Side-chain substitutions in a minibinder against an antibiotic biosynthesis monooxygenase

The site on this antibiotic biosynthesis monooxygenase from Alphaproteobacteria posed a problem of mixed chemistry. Its β-strands presented aliphatic and aromatic side chains beside acidic ones, so a binder had to cover nonpolar surface while accommodating carboxylates and backbone groups that are costly to remove from water. The binder was a helical protein of 76 residues. All structures were modelled, and each effect on binding came from a calculation on the interface rather than from an experiment.

Target sequence: MKIIVGFFTTKPGKRADYLEAAREHLEKSRLDPDCLYIELVPMPDDPDRILLAEAFTSEEAHRRHEDTDHMRALWAVGPTLLSHVVIDNVISEQVQHIDERFG

Starting binder sequence: SEEEEIEQNARDAVAPARIIYDGYGSPEILAFILRLFVNHPQVPRALAERVLRALAEEPDEVGPVARRLLAELRAR

A model of the two together, with the target as the first chain:
């Protein structure tokens, strides 16, 4: 099982735009039977913050998910709407930490 | 074995539940994500129960959330 937790900060006023840009990606990912869940949860207390929560049956299933047209389409626009991305990829109690900022 | 795989998958869930709670400070968000996992058709009841037992031992609000969800699962 592979579990992903992310903390996204959008550029000011861009959270709704990012959630809309991600809609197709979320819808298509949920059709994958190896995607246990995928959610972008807006923070009630911070209008610029989103929780990313994903889980896949395996690392191979997650890698296939990353190699989709809808994943590429979202990440093509993502850096124009996000200012900060922190992602933890968790496999067998190991955590791969990713921390990226965008201008 | 199947039991070893379930136990490993249960331990795999502890770190991400901790990360979610520590990052957002919201027991309600944690409960929402855990319910999505626990209720997923591809998640066997044995795995769901073992995950919630592992989380039930966590400090702060993670433990109480997991114990609440475990009681709900067992009441079905």
């Amino acid at each position: 099982m592979k579990i992903i937790v992310g903390f996204f900060t959008t550029k000011p006023g861009k959270r709704a735009d990012y959630l809309e840009a991600a809609r197709e990606h979320l819808e298509k990912s949920r059709l994958d039977p190896d995607c246990l869940y995928i959610e972008l949860v807006p923070m009630p207390d911070d209008p610029d913050r989103i929780l990313l929560a994903e889980a896949f049956t395996s690392e191979e299933a997650h890698r296939r998910h990353e190699d989709t047209d809808h994943m590429r389409a979202l990440w093509a626009v993502g850096p124009t709407l996000l200012s900060h991305v922190v992602i933890d990829n968790v496999i067998s109690e190991q955590v791969q930490h990713i921390d990226e900022r965008f201008g | 074995s199947e039991e070893e795989e379930i136990e490993q998958n249960a331990r795999d869930a502890v770190a991400p539940a901790r990360i979610i709670y520590d990052g957002y400070g919201s027991p309600e968000i944690l409960a929402f994500i855990l319910r999505l996992f626990v209720n997923h058709p591809q998640v066997p009841r044995a795995l769901a129960e073992r995950v919630l037992r592992a989380l039930a031992e966590e400090p702060d609000e993670v433990g109480p959330v997991a114990r609440r969800l475990l009681a709900e699962l067992r009441a079905r």

Each variant carried a substitution in the binder and was compared with the template, meaning the best design up to that point. The starting design was the first template.

1. Phe37Arg was predicted to be harmful. In the template, Phe37 of the binder's second helix lay against target Met1 and Tyr37. The variant could not be placed reliably on the target, so its contacts were unknown. A charged guanidinium was probably a poor replacement for a phenyl ring beside a thioether and an aromatic side chain.

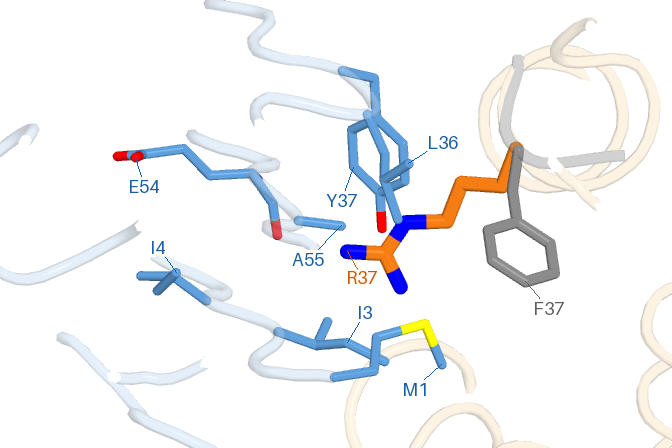
Phe37Arg overlaid on the template's pose, with the old side chain gray, the new one orange, and target residues, including Met1, Ile3 and Tyr37, blue. The close-ups each come from a single predicted structure, whose polar contacts are dashed; a bond that most other predictions lack is treated as absent in the text.

2. Ile19Ser scored below the template. From the first helix, Ile19 had reached target Val5, Phe7 and Asp88. The serine variant had no dependable binding geometry, but a small hydroxyl side chain would be expected to leave the nonpolar part of this patch uncovered.

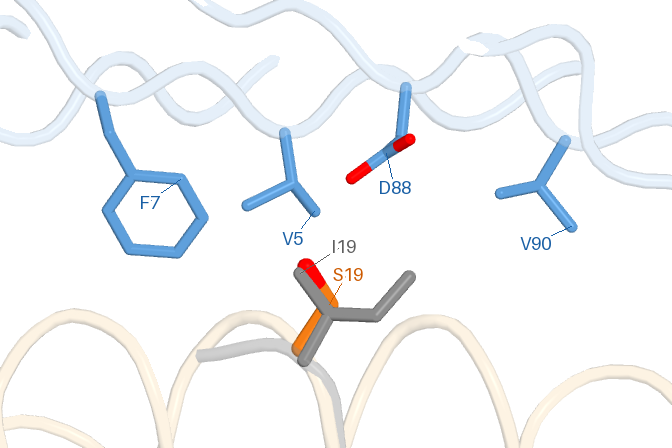
Ile19Ser superimposed on the template's pose near target Val5, Phe7, Asp88 and Val90.

3. For Ile19Asn, the predicted effect was negative, and the placement was again uncertain. Asparagine is closer to isoleucine in size than serine is, but it would offer a polar amide to target Val5 and Phe7. Restoring some volume without nonpolar character appeared insufficient.

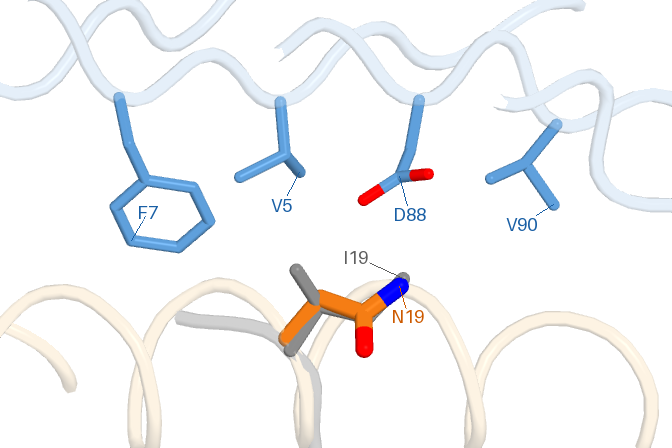
Ile19Asn laid onto the template's pose, with target Val5, Phe7, Asp88 and Val90.

4. Ile20Val was predicted to be deleterious. Ile20, also in the first helix, had rested on target Val5 and Leu51. Valine keeps the β-branch but lacks one carbon and may have fallen short of those residues, although the modelled complex was too uncertain to show this.

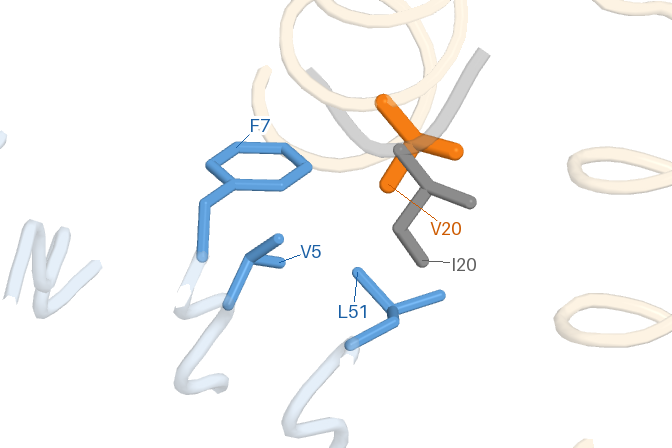
Ile20Val beside target Val5, Phe7 and Leu51.

5. Ile19Val scored below the template, with no trustworthy arrangement to compare against the old contacts with target Val5, Phe7 and Asp88. Together with the serine and asparagine variants, it suggested that binder position 19 needed the reach of isoleucine as well as its hydrophobicity.

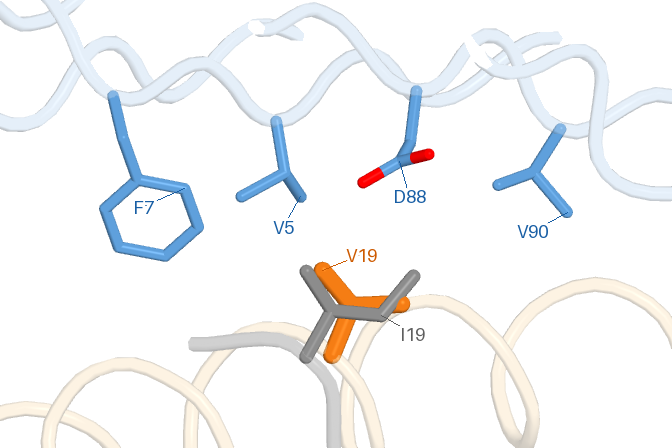
Ile19Val with target Val5, Phe7, Asp88 and Val90.

6. Pro16Leu was predicted to be harmful. Pro16 sat within the first helix, against target Ile3 and Val90. The leucine's contacts could not be established, but its larger side chain may have been hard to fit where the helix approached the strands.

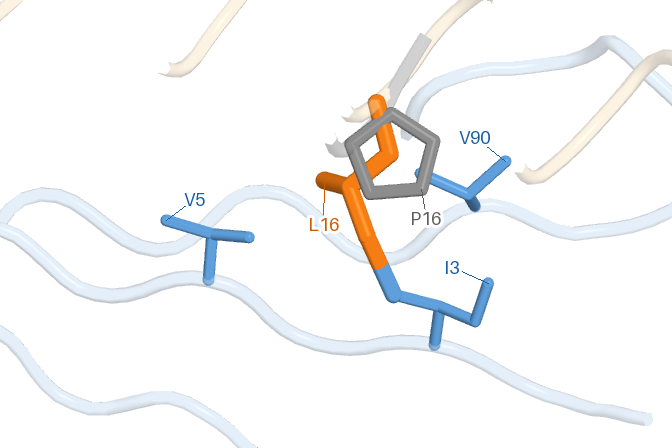
Pro16Leu facing target Ile3, Val5 and Val90.

7. Gln42Phe had a negative predicted effect. Gln42, in the loop after the second helix, had hydrogen-bonded to the backbone of target Pro33. A phenyl side chain cannot supply such a bond, which was a plausible cause, though the variant's position on the target remained unresolved.

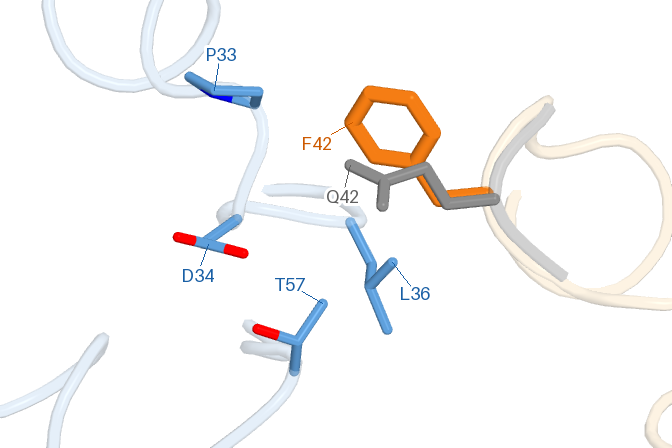
Gln42Phe overlaid on the template's pose near target Pro33, Asp34, Leu36 and Thr57.

8. Leu36Tyr was predicted to be deleterious. Binder Leu36, in the second helix, had fitted against target Tyr37 and Glu39. Without a reliable model of the variant complex, a poor fit of the long, rigid phenol was only an inference. The starting design remained the template.

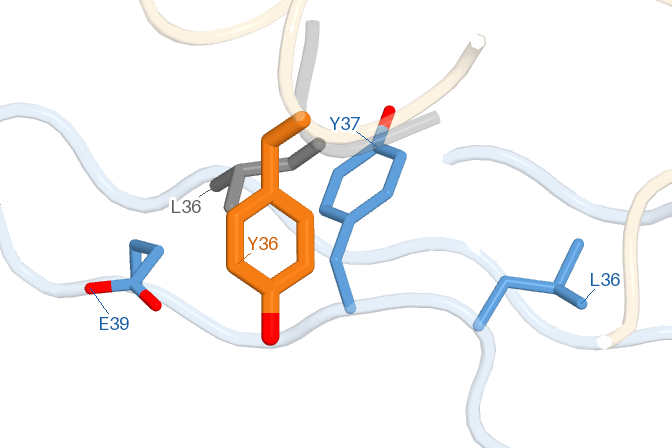
Binder Leu36Tyr superimposed on the template's pose beside the target's Leu36, Tyr37 and Glu39.

9. Tyr24Ser scored far above the template. Tyr24 of the first helix had contacted target Phe7, Met43 and Leu51 and hydrogen-bonded to the target backbone at Ile50 and Leu51, whereas serine only grazed Phe7 and Met43. Elsewhere, binder Ile29 gained contact with target Val41, binder Ile33 met target Glu39, and binder Asn9 hydrogen-bonded to the backbone of target Met1, while binder Ile19 lost target Phe7. Despite its own interactions, the bulky ring may have kept the rest of the binder from settling onto the strands. This variant became the template.

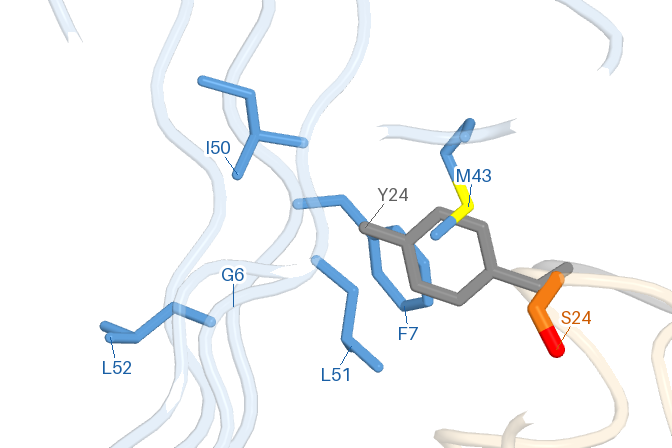
Tyr24Ser among target residues including Phe7, Met43, Ile50 and Leu51.

10. Pro16Ala was predicted to be beneficial. Alanine kept the contact with target Ile3 and gave up target Val90, which binder Asp12 now touched. The hydrogen bond from binder Asn9 to target Met1 disappeared. Alanine restores the backbone NH that proline lacks and may have allowed a more regular helix. Leucine also restores it but had scored below the earlier template, so small size probably mattered too. The substitution was carried forward alongside Ser24.

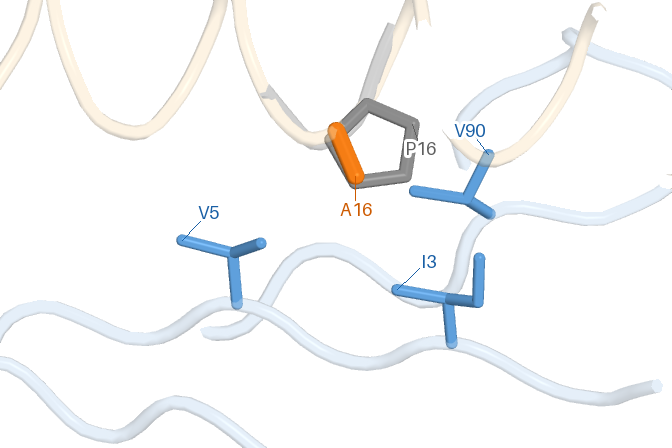
Pro16Ala next to target Ile3, Val5 and Val90.

11. Glu57Arg was predicted to be neutral. Neither side chain made a persistent contact with the target from this position in the third helix, which probably explained the tolerance of a charge reversal. The template kept Glu57.

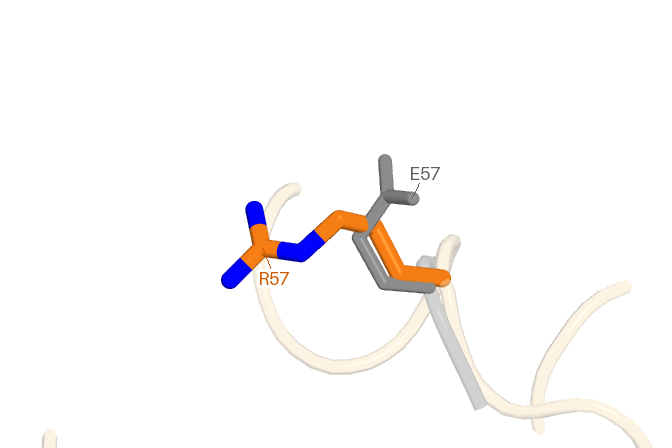
Glu57Arg, with no target residue near enough to be drawn.

12. Ala15Gly scored about level with the template. Ala15 of the first helix had touched target Glu93, while glycine had no stable partner. Binder Gln8 lost its hydrogen bond to Glu93, and binder Ile19 lost target Asp88, but the carboxylate of binder Asp12 also no longer lay close to that of Glu93. Reduced repulsion may have offset the losses. The substitution was not retained.

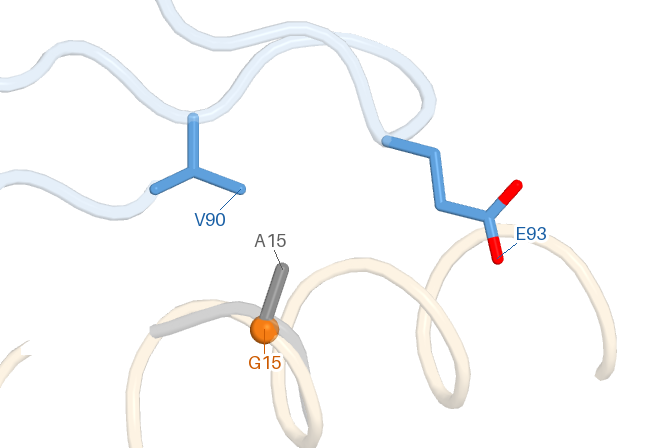
Ala15Gly near target Val90 and Glu93.

13. Leu36His was predicted to be strongly harmful. Histidine still met target Tyr37 but lost the leucine's contact with target Glu39. Farther away, target Glu93 lost both its hydrogen bond with binder Gln8 and its closeness to binder Asp12. Those distant changes had also accompanied the neutral Ala15Gly, so the cause was more likely local. With tyrosine also disfavored, this position seemed to suit an aliphatic side chain better than a ring bearing polar atoms. Leucine stayed in the template.

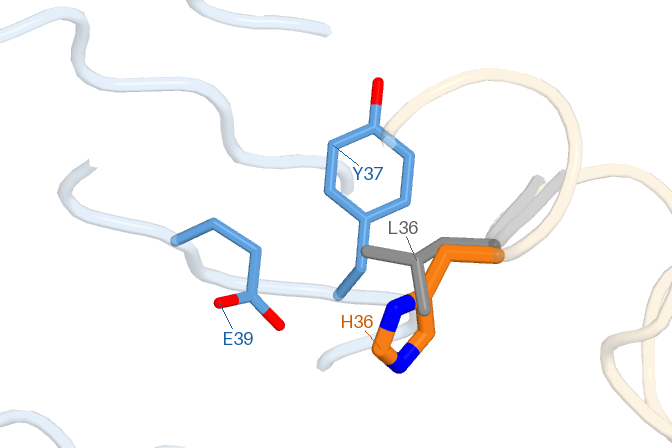
Binder Leu36His with target Tyr37 and Glu39.

14. Ala15Lys was predicted to be harmless but brought no gain, and it was not kept. Lysine lay along target Val90 and Val95 instead of Glu93 and formed no salt bridge with that carboxylate. As with glycine, binder Gln8 lost its bond to Glu93, the like-charge approach of binder Asp12 was relieved, and binder Ile19 left target Asp88. The gains and losses apparently cancelled.

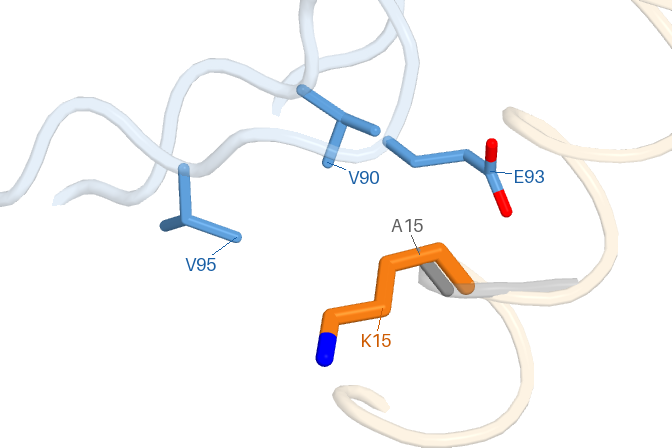
Ala15Lys beside target Val90, Glu93 and Val95.

15. The predicted effect of Val43Tyr was negative. Val43, in the loop after the second helix, had only brushed target Leu36. Tyrosine engaged both that residue and target Met1, but binder Phe37 lost its contact with target Tyr37. The added ring may have disturbed an aromatic contact worth more than its own, and the template kept valine.

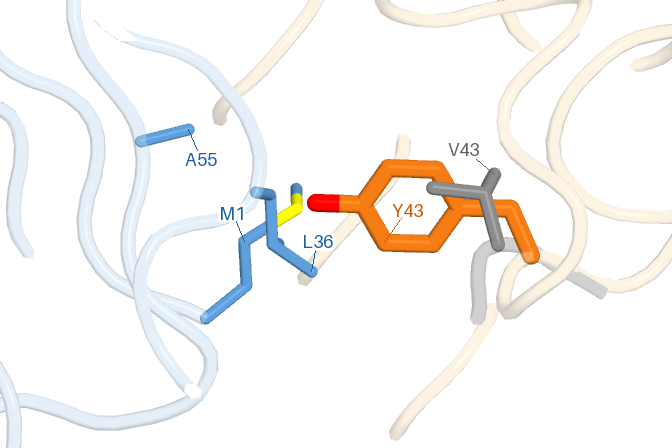
Val43Tyr with target Met1, Leu36 and Ala55.

16. Asn9Gln was predicted to be neutral. From the first helix, both amides rested against target Met1, and no other contact changed. The extra methylene seemed to add nothing, and Asn9 was retained.

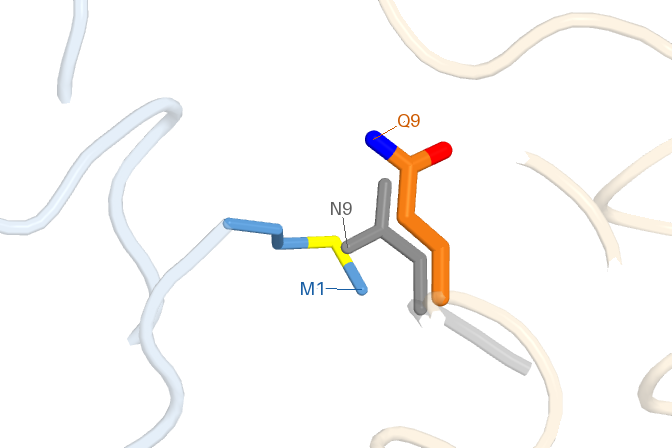
Asn9Gln next to target Met1.

17. Ala15Ile was predicted to be helpful. Isoleucine preserved the contact with target Glu93 and added target Val90, while binder Asp12 gained target Ile91. Glu93 again lost its bond with binder Gln8 and its closeness to Asp12, changes shared with the neutral glycine and lysine variants and so unlikely to explain the gain alone. Unlike lysine, isoleucine reached Val90 while still touching Glu93 and leaving binder Ile19 on target Asp88. Adding nonpolar contact without those sacrifices probably made the difference, and the substitution was kept.

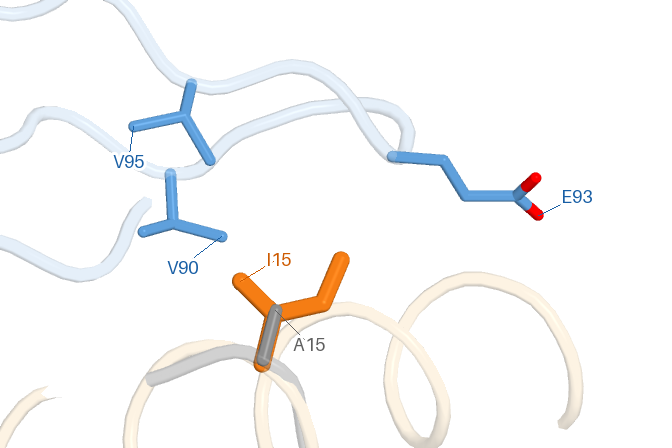
Ala15Ile facing target Val90, Glu93 and Val95.

The best design overall was Ala15Ile/Pro16Ala/Tyr24Ser. It scored far above the starting design, and its interface was modelled with confidence.

Final binder sequence: SEEEEIEQNARDAVIAARIIYDGSGSPEILAFILRLFVNHPQVPRALAERVLRALAEEPDEVGPVARRLLAELRAR

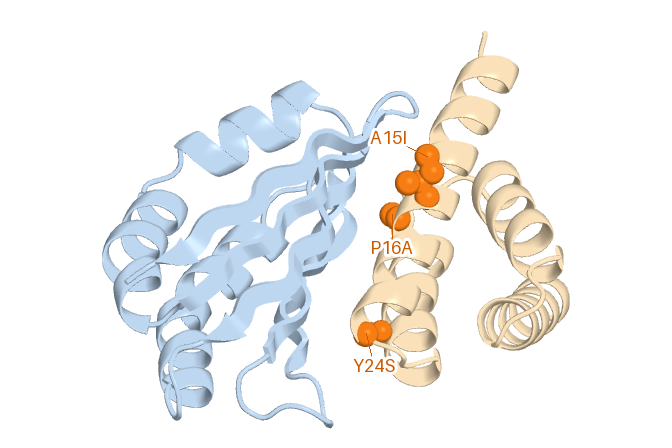
The whole final complex, with the target pale blue, the binder pale orange, and the side chains of binder Ile15, Ala16 and Ser24 as orange spheres.

The predictions favored a binder that covered this target's strands with closely fitted nonpolar side chains from two helices. In the first helix, that meant isoleucine at position 15 against target Val90 and Glu93, and at positions 19 and 20 against target Val5. Small residues were preferred at position 16 (alanine) and especially at 24 (serine). In the second helix, the predictions favored leucine at 36 against target Tyr37 and Glu39, and phenylalanine at 37 against target Met1 and Tyr37. Binder Ile29, Phe32 and Ile33 extended this surface but were not varied.

Polar contacts completed the modelled interface. Binder Gln42, preferred over phenylalanine, bonded to the backbone of target Pro33. Binder Arg11 formed a salt bridge with target Glu93, and binder Asp12 bonded to the backbone of target Ser92 and Glu93, though neither binder residue was substituted. The predictions argued against shortening binder Ile19 or Ile20, placing polar or charged groups at 19, 36 or 37, and using bulky side chains at 16, 24 or 43, even where a larger residue made more contact of its own.